# Side-chain requirements of an antibody Fv directed against Jg15713

## The sequences and the site

The target is the Jg15713 protein from Ditrysia, or possibly one domain of it: MESDAVETKQVADLAAISVQSRLLPFWRQVPRAWFVQFEAVVDPLKTSDDQKFRYVLQKLEPSDLQHVTDLLYDTPATDKYATIKRRPIKGGV

The starting binder is an antibody Fv, numbered sequentially along each chain: VH: EVQLQESGAELMKPGASVKISCKATGYTYKGDIAEWIKQRPGHSLEWIGEIFPYLGVTYYNEKVKGKVTFTADASSNTAYMQLSSLTSEDSAVYYCAREIGDSIYWGQGTTLTVSS VL: DIELTQSPATLSVTPGDSVSLSCRASQSVYSNLHWYQQKSHESPRLLIKYATTLESGIPSRFSGSGSGTDFTLSINSVETEDFGVYFCQQFDRYPFTFGGGTKLDIK

Backbone model:
């Protein structure tokens, strides 16, 4: 029973690594297109709101993270992904 | 300079099919989005849907399901919209708009006239 | 579907006047709203991105404000080249939708 639980965790970890390798770095100049390619990867896998939020954070550059630092310290209980997706990360140009 | 060229005006009979093209030039970015918009005389703009040519992903307005098909040729940077089973309600100007970088560029429009 | 209601339907002004055009969404679209100008027999032109950001090459007399459900396009000192129809478009969620337009006419 414990070997099954350990094996299940290892499979989930490998699946997460596989998904992450298919995701492109964030496109700060065209965020909408980036989120479409992101969702094309993660939505068929039924990825949870929390996991999508974590994937987005992993693909942001440090300079882009400054726009979402409050979400890192005081993360919403629900709708984490929708919240970060709507944040104006694209800058003012 | 980014330029969009749509295919020319079309005069079609009911029941026919037509394929409208939208070629983009003047940029080297891969993440663009092709939008298709319909404008009937005296009506506002109606979003038909979009295609991500690099990704091959499509989204359609539910109102046009079964009527419209999007394709793209990434090597020629051309997006296509095919309309099938044409009726007089399909008579309109069809715009392609390309979301390139942080801007949106519009084609000149393709006038489609469907008459018996 | 998110409905965008533009008002007024027609606005008649003299060049030099300043005007404000309203776009109201049936649900919050946050700042995911663009403004377009369409002159007779022309394709639309992007004016304002993400509710407030002026598109490159657009005169600074144009400005956008608002978020959520209430949006305003302002034109300070209208010029003769500004007459035409103005549309708002939301892109917060599918299907994307346009407002019915505001026609800006010469008085």
């Amino acid at each position: 029973m414990e070997s099954d639980a350990v094996e299940t965790k290892q499979v989930a970890d490998l699946a997460a690594i596989s998904v992450q390798s298919r995701l492109l770095p964030f496109w700060r100049q065209v965020p909408r297109a980036w989120f479409v390619q992101f969702e094309a990867v993660v939505d068929p896998l039924k990825t949870s709101d929390d996991q999508k939020f974590r994937y987005v954070l992993q693909k942001l550059e440090p300079s882009d993270l400054q726009h979402v630092t409050d979400l890192l310290y005081d993360t919403p209980a629900t709708d984490k992904y929708a919240t970060i997706k709507r944040r104006p990360i694209k800058g003012g140009v | 300079e980014v330029q969009l060229q749509e295919s020319g005006a079309e005069l079609m009979k009911p029941g026919a099919s037509v394929k409208i093209s939208c070629k983009a030039t003047g940029y080297t970015y891969k993440g663009d989005i092709a939008e298709w918009i319909k404008q009937r005389p005296g009506h506002s703009l109606e979003w038909i849907g979009e295609i991500f040519p690099y990704l091959g992903v499509t989204y359609y307005n539910e109102k046009v399901k079964g009527k419209v098909t999007f394709t793209a040729d990434a090597s020629s940077n051309t997006a296509y919209m095919q309309l099938s089973s044409l009726t007089s309600e399909d008579s309109a100007v069809y715009y392609c708009a390309r979301e390139i970088g942080d801007s949106i560029y519009w084609g000149q429009g393709t006038t489609l006239t469907v008459s018996s | 579907d998110i409905e965008l209601t533009q008002s007024p339907a027609t606005l008649s002004v003299t060049p030099g006047d300043s005007v404000s055009l309203s776009c109201r969404a049936s649900q919050s679209v946050y700042s995911n709203l663009h403004w377009y100008q369409q002159k007779s027999h022309e394709s639309p032109r992007l004016l304002i991105k993400y509710a407030t950001t002026l598109e490159s090459g657009i005169p600074s007399r144009f400005s956008g404000s608002g978020s959520g459900t209430d949006f305003t396009l302002s034109i300070n000192s209208v010029e003769t080249e500004d007459f035409g129809v103005y549309f708002c478009q939301q892109f917060d969620r599918y299907p994307f939708t346009f407002g019915g337009g505001t026609k800006l006419d010469i008085k």

The site centers on a target helix bearing R32, A33, V36 and Q37. Heavy-chain E35, E50 and E99 form salt bridges with target R32, while the light chain reaches target R86 and K90. All structures and binding outcomes described here are predictions, not measurements. Each design derives from, and is compared with, the best one so far, called the template.

## The CDR loops around the helix

The first design combines heavy-chain Y29F + light-chain Y94F. The former tyrosine has no stable target contact, and the latter grazes target R32 and V36. Predicted binding is reduced. No reliable pose emerges, so a role for either lost hydroxyl remains conjecture.

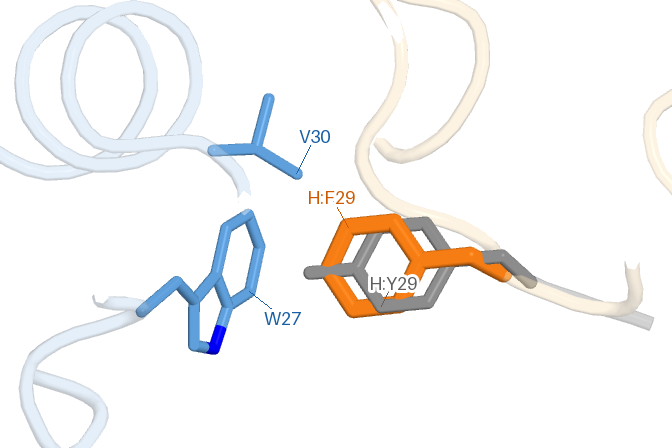
Heavy-chain Y29F is shown with target W27 and V30, the old side chain in gray, the new in orange and the target in blue. These views use one predicted model apiece and draw its polar contacts as dashes; some don't hold up in repeat predictions, and the text doesn't count them.

Heavy-chain D102Y + light-chain Y50D replaces an aspartate that shares a backbone hydrogen bond with target Q29 and a tyrosine resting on target K90. The design scores level with the template, which is retained. The backbone bond persists, and heavy-chain Y102 picks up the K90 contact that light-chain D50 gives up, so gain and loss may cancel.

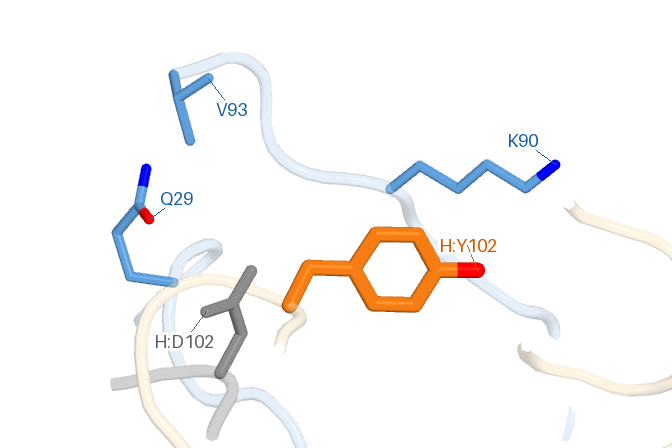
Heavy-chain D102Y is shown with target Q29, K90 and V93.

Light-chain N32K + Y94L alters two marginal contacts, the first with target R86 and the second with target R32 and V36. The calculation disfavors the pair and cannot place the binder confidently. Repulsion between the lysine and target R86 is plausible, although both designs lacking light-chain Y94 fare poorly, so that tyrosine may matter more than its contacts suggest.

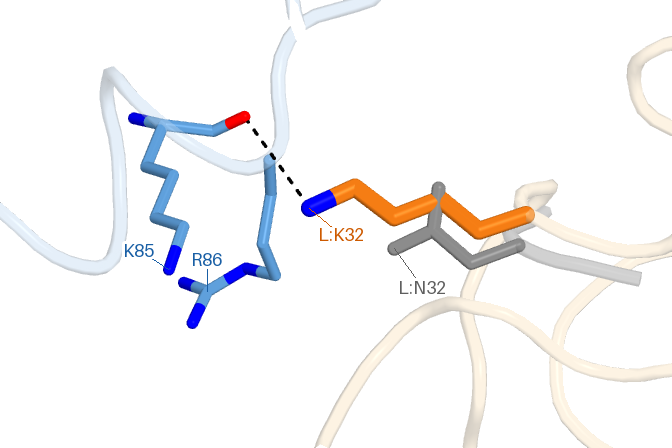
Light-chain N32K is shown with target K85 and R86.

## The glutamates around target R32

In heavy-chain Y29W + E99R, the tyrosine has no regular partner on the target, whereas the glutamate pairs with target R32. These changes are expected to reduce affinity greatly, and the pose becomes uncertain. Setting one arginine against another is the likeliest cause, though the tryptophan's share is unknown.

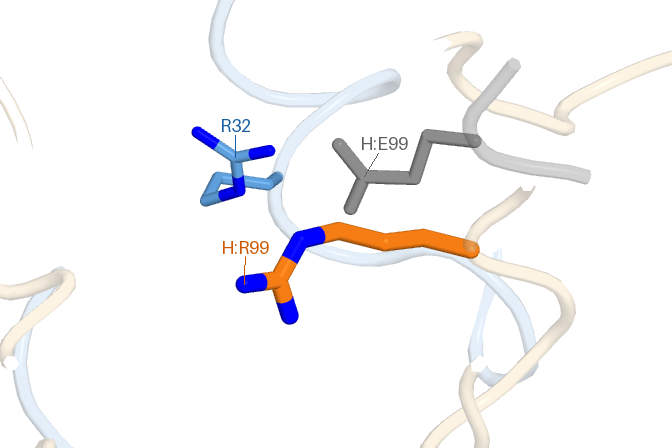
Heavy-chain E99R is shown with target R32.

Heavy-chain Y29W + E50I couples the same tryptophan with replacement of another glutamate bridging to target R32. The result scores far below the template, again without a dependable pose. Isoleucine cannot balance the arginine's charge, which probably explains the loss, but heavy-chain Y29W could contribute in both designs.

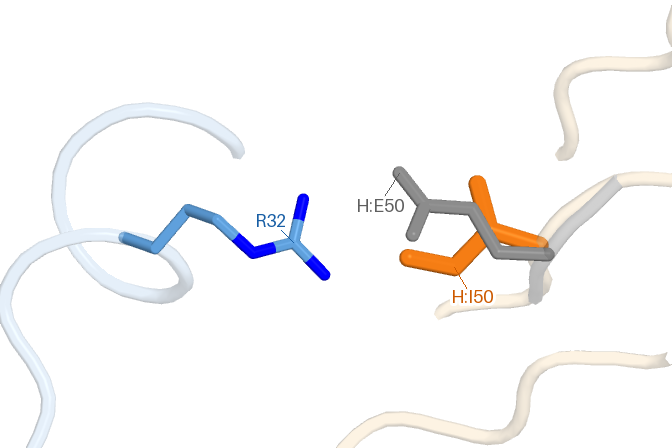
Heavy-chain E50I is superimposed on the template's pose beside target R32.

## CDR-H3 and the flanking aromatics

Heavy-chain Y59N + light-chain N32H removes a ring lying against target V36 and an asparagine that brushes target R86. Predicted binding is essentially unchanged, and the starting Fv remains the template. The V36 contact disappears while the histidine settles against R86, possibly an even exchange.

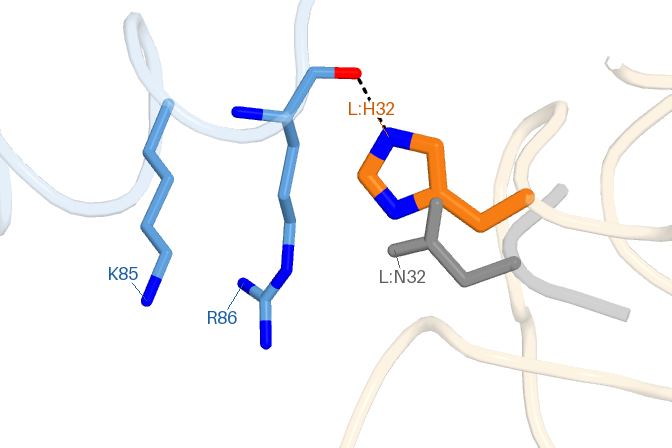
Light-chain N32H is shown with target K85 and R86.

Heavy-chain G101F + D102N acts on CDR-H3, where the glycine skims target Q29 and V30 and the aspartate's backbone bonds to that of Q29. The pair is computed to be favorable and becomes the template. Both new residues form backbone hydrogen bonds with target Q29, against which the phenylalanine also lies. The asparagine bonds to the backbone of target R28 and G91 and touches K90, while heavy-chain I33 and I100 gain contact with target V30. Unlike aspartate, asparagine can donate hydrogen bonds to carbonyls, which may suit these target loops, but its contribution cannot be separated from the ring's.

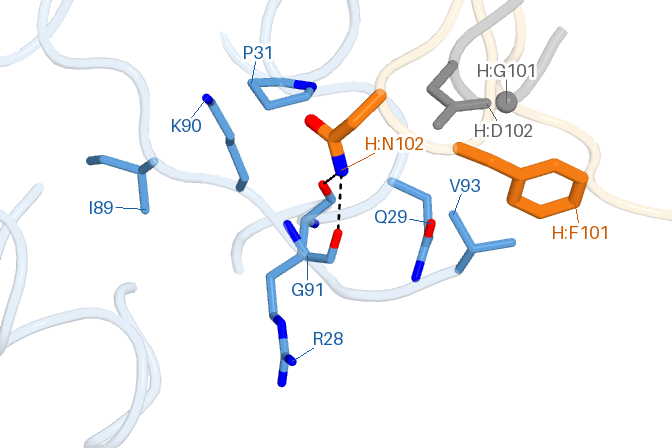
Heavy-chain G101F + D102N is shown with target residues including R28, Q29, K90 and G91.

Heavy-chain Y54N + light-chain F91L replaces rings in glancing contact with target W27 and R32, respectively. The calculation finds little difference, and the template stands. Neither new residue engages the target consistently, suggesting that those slight contacts contribute little.

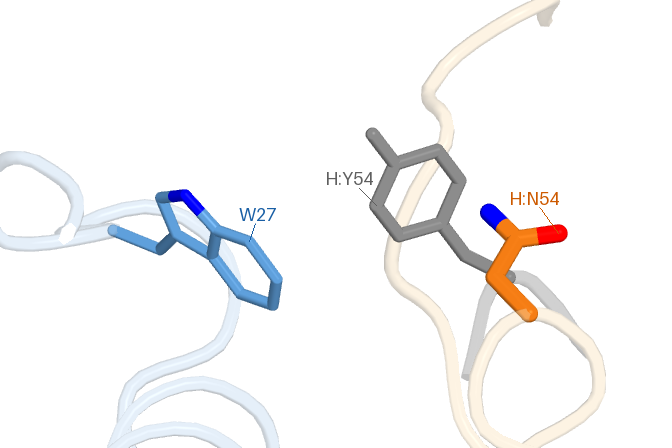
Heavy-chain Y54N is shown with target W27.

Heavy-chain Y29N + F101P changes two residues that now lie against target Q29, the second also bonding to its backbone. This design scores below the template. The proline shifts to target V30, which the asparagine only grazes, and neighboring hydrophobic contacts rearrange. Proline has no backbone NH to donate, so the lost hydrogen bond is a plausible cause, alongside the lost aromatic packing.

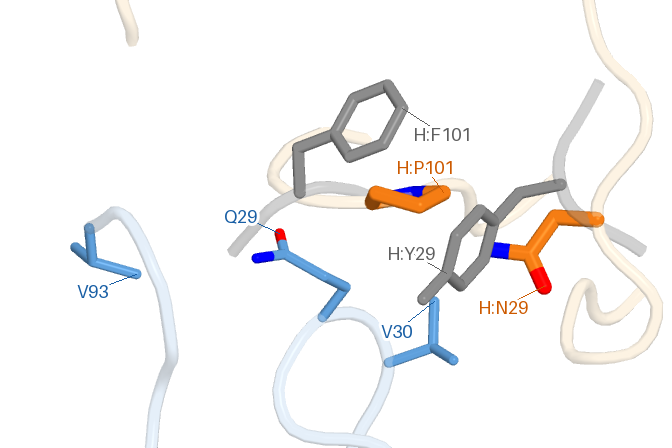
Heavy-chain Y29N + F101P is shown with target Q29, V30 and V93.

## The basic segment and the helix face

Light-chain N32R + Y50D replaces the asparagine at the edge of target R86 and the tyrosine against target K90. The combination is expected to enhance affinity and is carried forward. Light-chain R32 lies along target R86 despite their like charges, light-chain D50 meets target P88, and heavy-chain N102 leaves target K90. Arginines can stack, and nearby light-chain D92 may offset the repulsion. Since light-chain Y50D also occurs in a neutral design, the arginine may matter more, but neither change is tested alone.

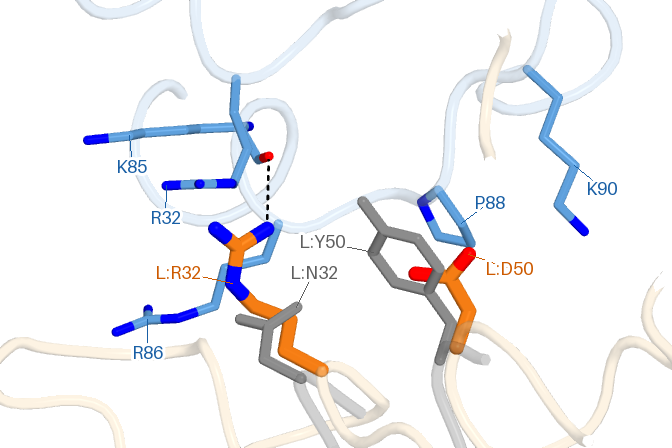
Light-chain N32R + Y50D is shown with target R32, K85, R86, P88 and K90.

Heavy-chain D32E + V57T lengthens an acid that just reaches target V30 and makes polar a residue resting on target V36. The computed effect is neutral, and neither change is kept. Both contacts persist, probably because the new side chains resemble the old in charge or shape.

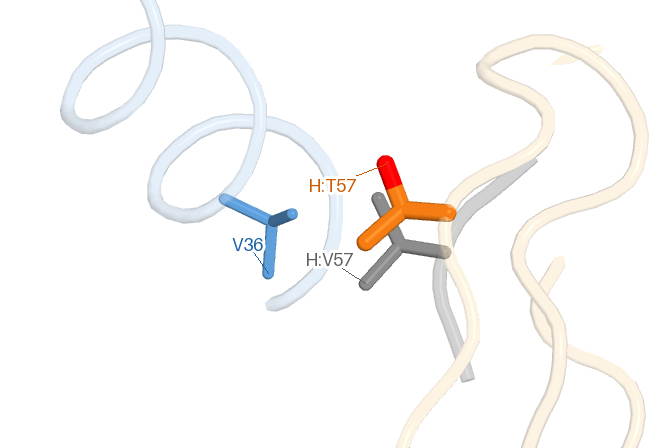
Heavy-chain V57T is shown with target V36.

In light-chain Y30Q + T53W, the original tyrosine leans on target R86, and the threonine both touches and hydrogen-bonds to target K90. Predicted binding is sharply reduced. The glutamine scarcely reaches R86, whose salt bridge to light-chain D92 is lost. The tryptophan takes over target P88 from light-chain D50, which pairs with target K90 instead. Added bulk, lost aromatic support or both may displace this part of the interface, at a cost the new salt bridge does not cover.

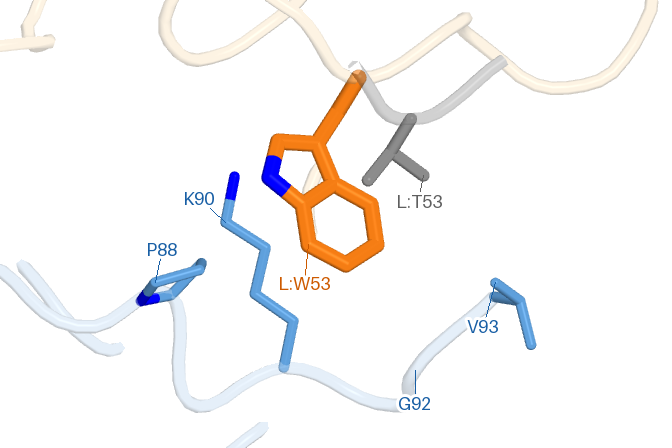
Light-chain T53W is shown with target P88, K90, G92 and V93.

Heavy-chain F101G + light-chain D50Y restores two starting residues at positions contacting target Q29 and P88, respectively. The reversion is computed to be unfavorable. Glycine keeps the backbone bond but loses the packing against Q29, whereas tyrosine still meets P88 and heavy-chain N102 regains target K90. The missing ring may be responsible, as may the removal of an acid near the basic segment.

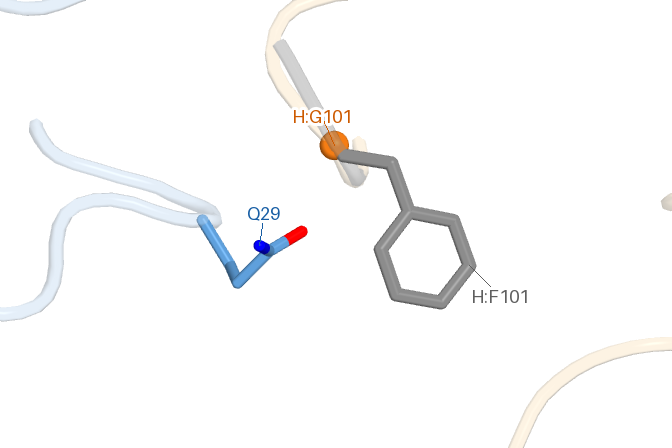
Heavy-chain F101G is shown with target Q29.

## The heavy-chain rim and center

Heavy-chain Y29H + V57M changes a tyrosine now lying against target Q29 and V30 and a valine against target V36. The calculation favors this design, which becomes the template. Heavy-chain H29 and K30 both engage target W27, and the methionine holds V36. Heavy-chain I33 and L55 lose contact with target R32 and V36, respectively. Recruiting the tryptophan's broad ring may explain the gain, though flexible methionine could also fit the helix better.

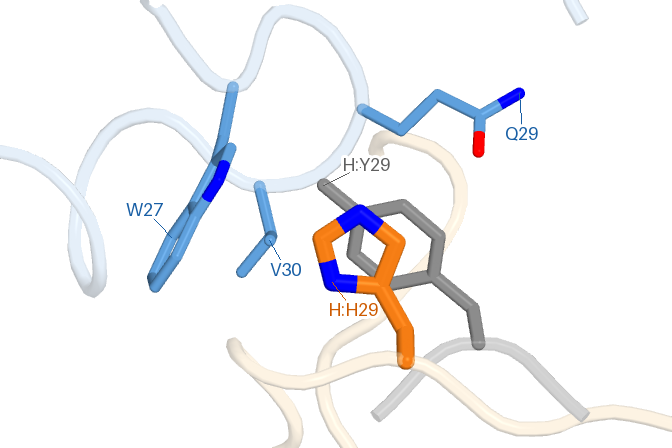
Heavy-chain Y29H is shown with target W27, Q29 and V30.

Heavy-chain E50D + E99H alters two salt-bridge partners of target R32. It is strongly disfavored by the calculation, and no trustworthy pose results. Aspartate may be too short to reach the arginine, and histidine supplies no negative charge; either could undermine the cluster.

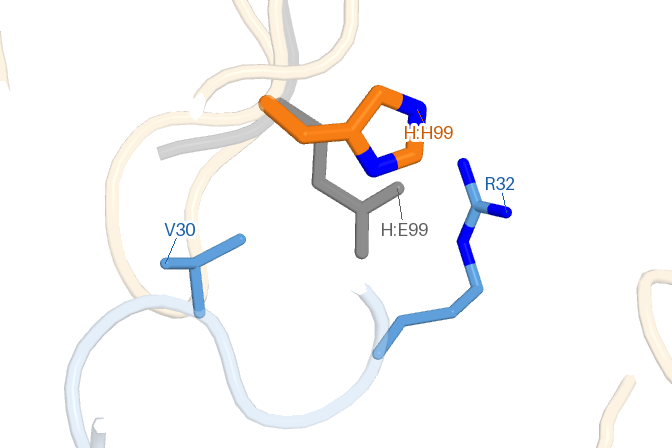
Heavy-chain E99H is superimposed on the template's pose beside target V30 and R32.

## The interface as a whole

The best design carries heavy-chain Y29H + V57M + G101F + D102N and light-chain N32R + Y50D. Its predicted binding is far better than that of the starting Fv, and its interface is modelled with moderate confidence.

Its sequence is: VH: EVQLQESGAELMKPGASVKISCKATGYTHKGDIAEWIKQRPGHSLEWIGEIFPYLGMTYYNEKVKGKVTFTADASSNTAYMQLSSLTSEDSAVYYCAREIFNSIYWGQGTTLTVSS VL: DIELTQSPATLSVTPGDSVSLSCRASQSVYSRLHWYQQKSHESPRLLIKDATTLESGIPSRFSGSGSGTDFTLSINSVETEDFGVYFCQQFDRYPFTFGGGTKLDIK

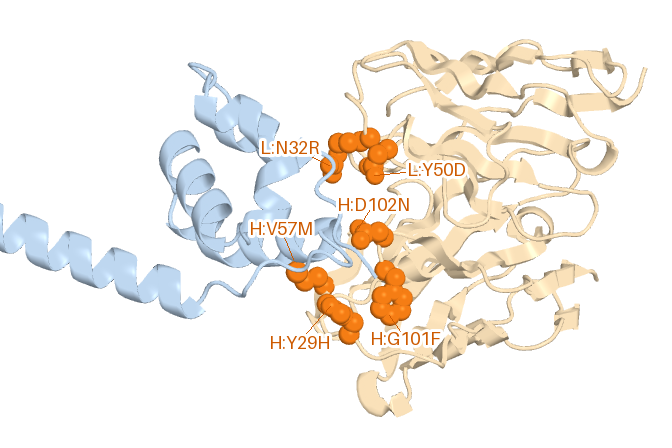
The final complex is shown with the target in pale blue, the binder in pale orange and the changed side chains as orange spheres.

The predictions favor a binder that surrounds target R32 with heavy-chain E35, E50 and E99, supported by light-chain F96, and covers the adjoining helix with hydrophobic heavy-chain residues at 33, 52, 55 and 57. Several of these positions are never varied, so their roles rest on modelled contacts alone. The target's loops appear to suit heavy-chain histidine at 29, an aromatic ring at 101 and an amide at 102, with the backbone bonds to target Q29 intact. On the light chain, the favored arrangement sets Y30, R32 and D92 around target R86, and the small polar D50 and T53 beside target P88 and K90.

Because all changes come in pairs, the cautions are provisional. The predictions argue most strongly against disturbing the glutamate cluster, or removing the light-chain Y30 ring while adding bulk at 53. They also discourage proline or glycine at heavy-chain 101 and replacement of light-chain Y94.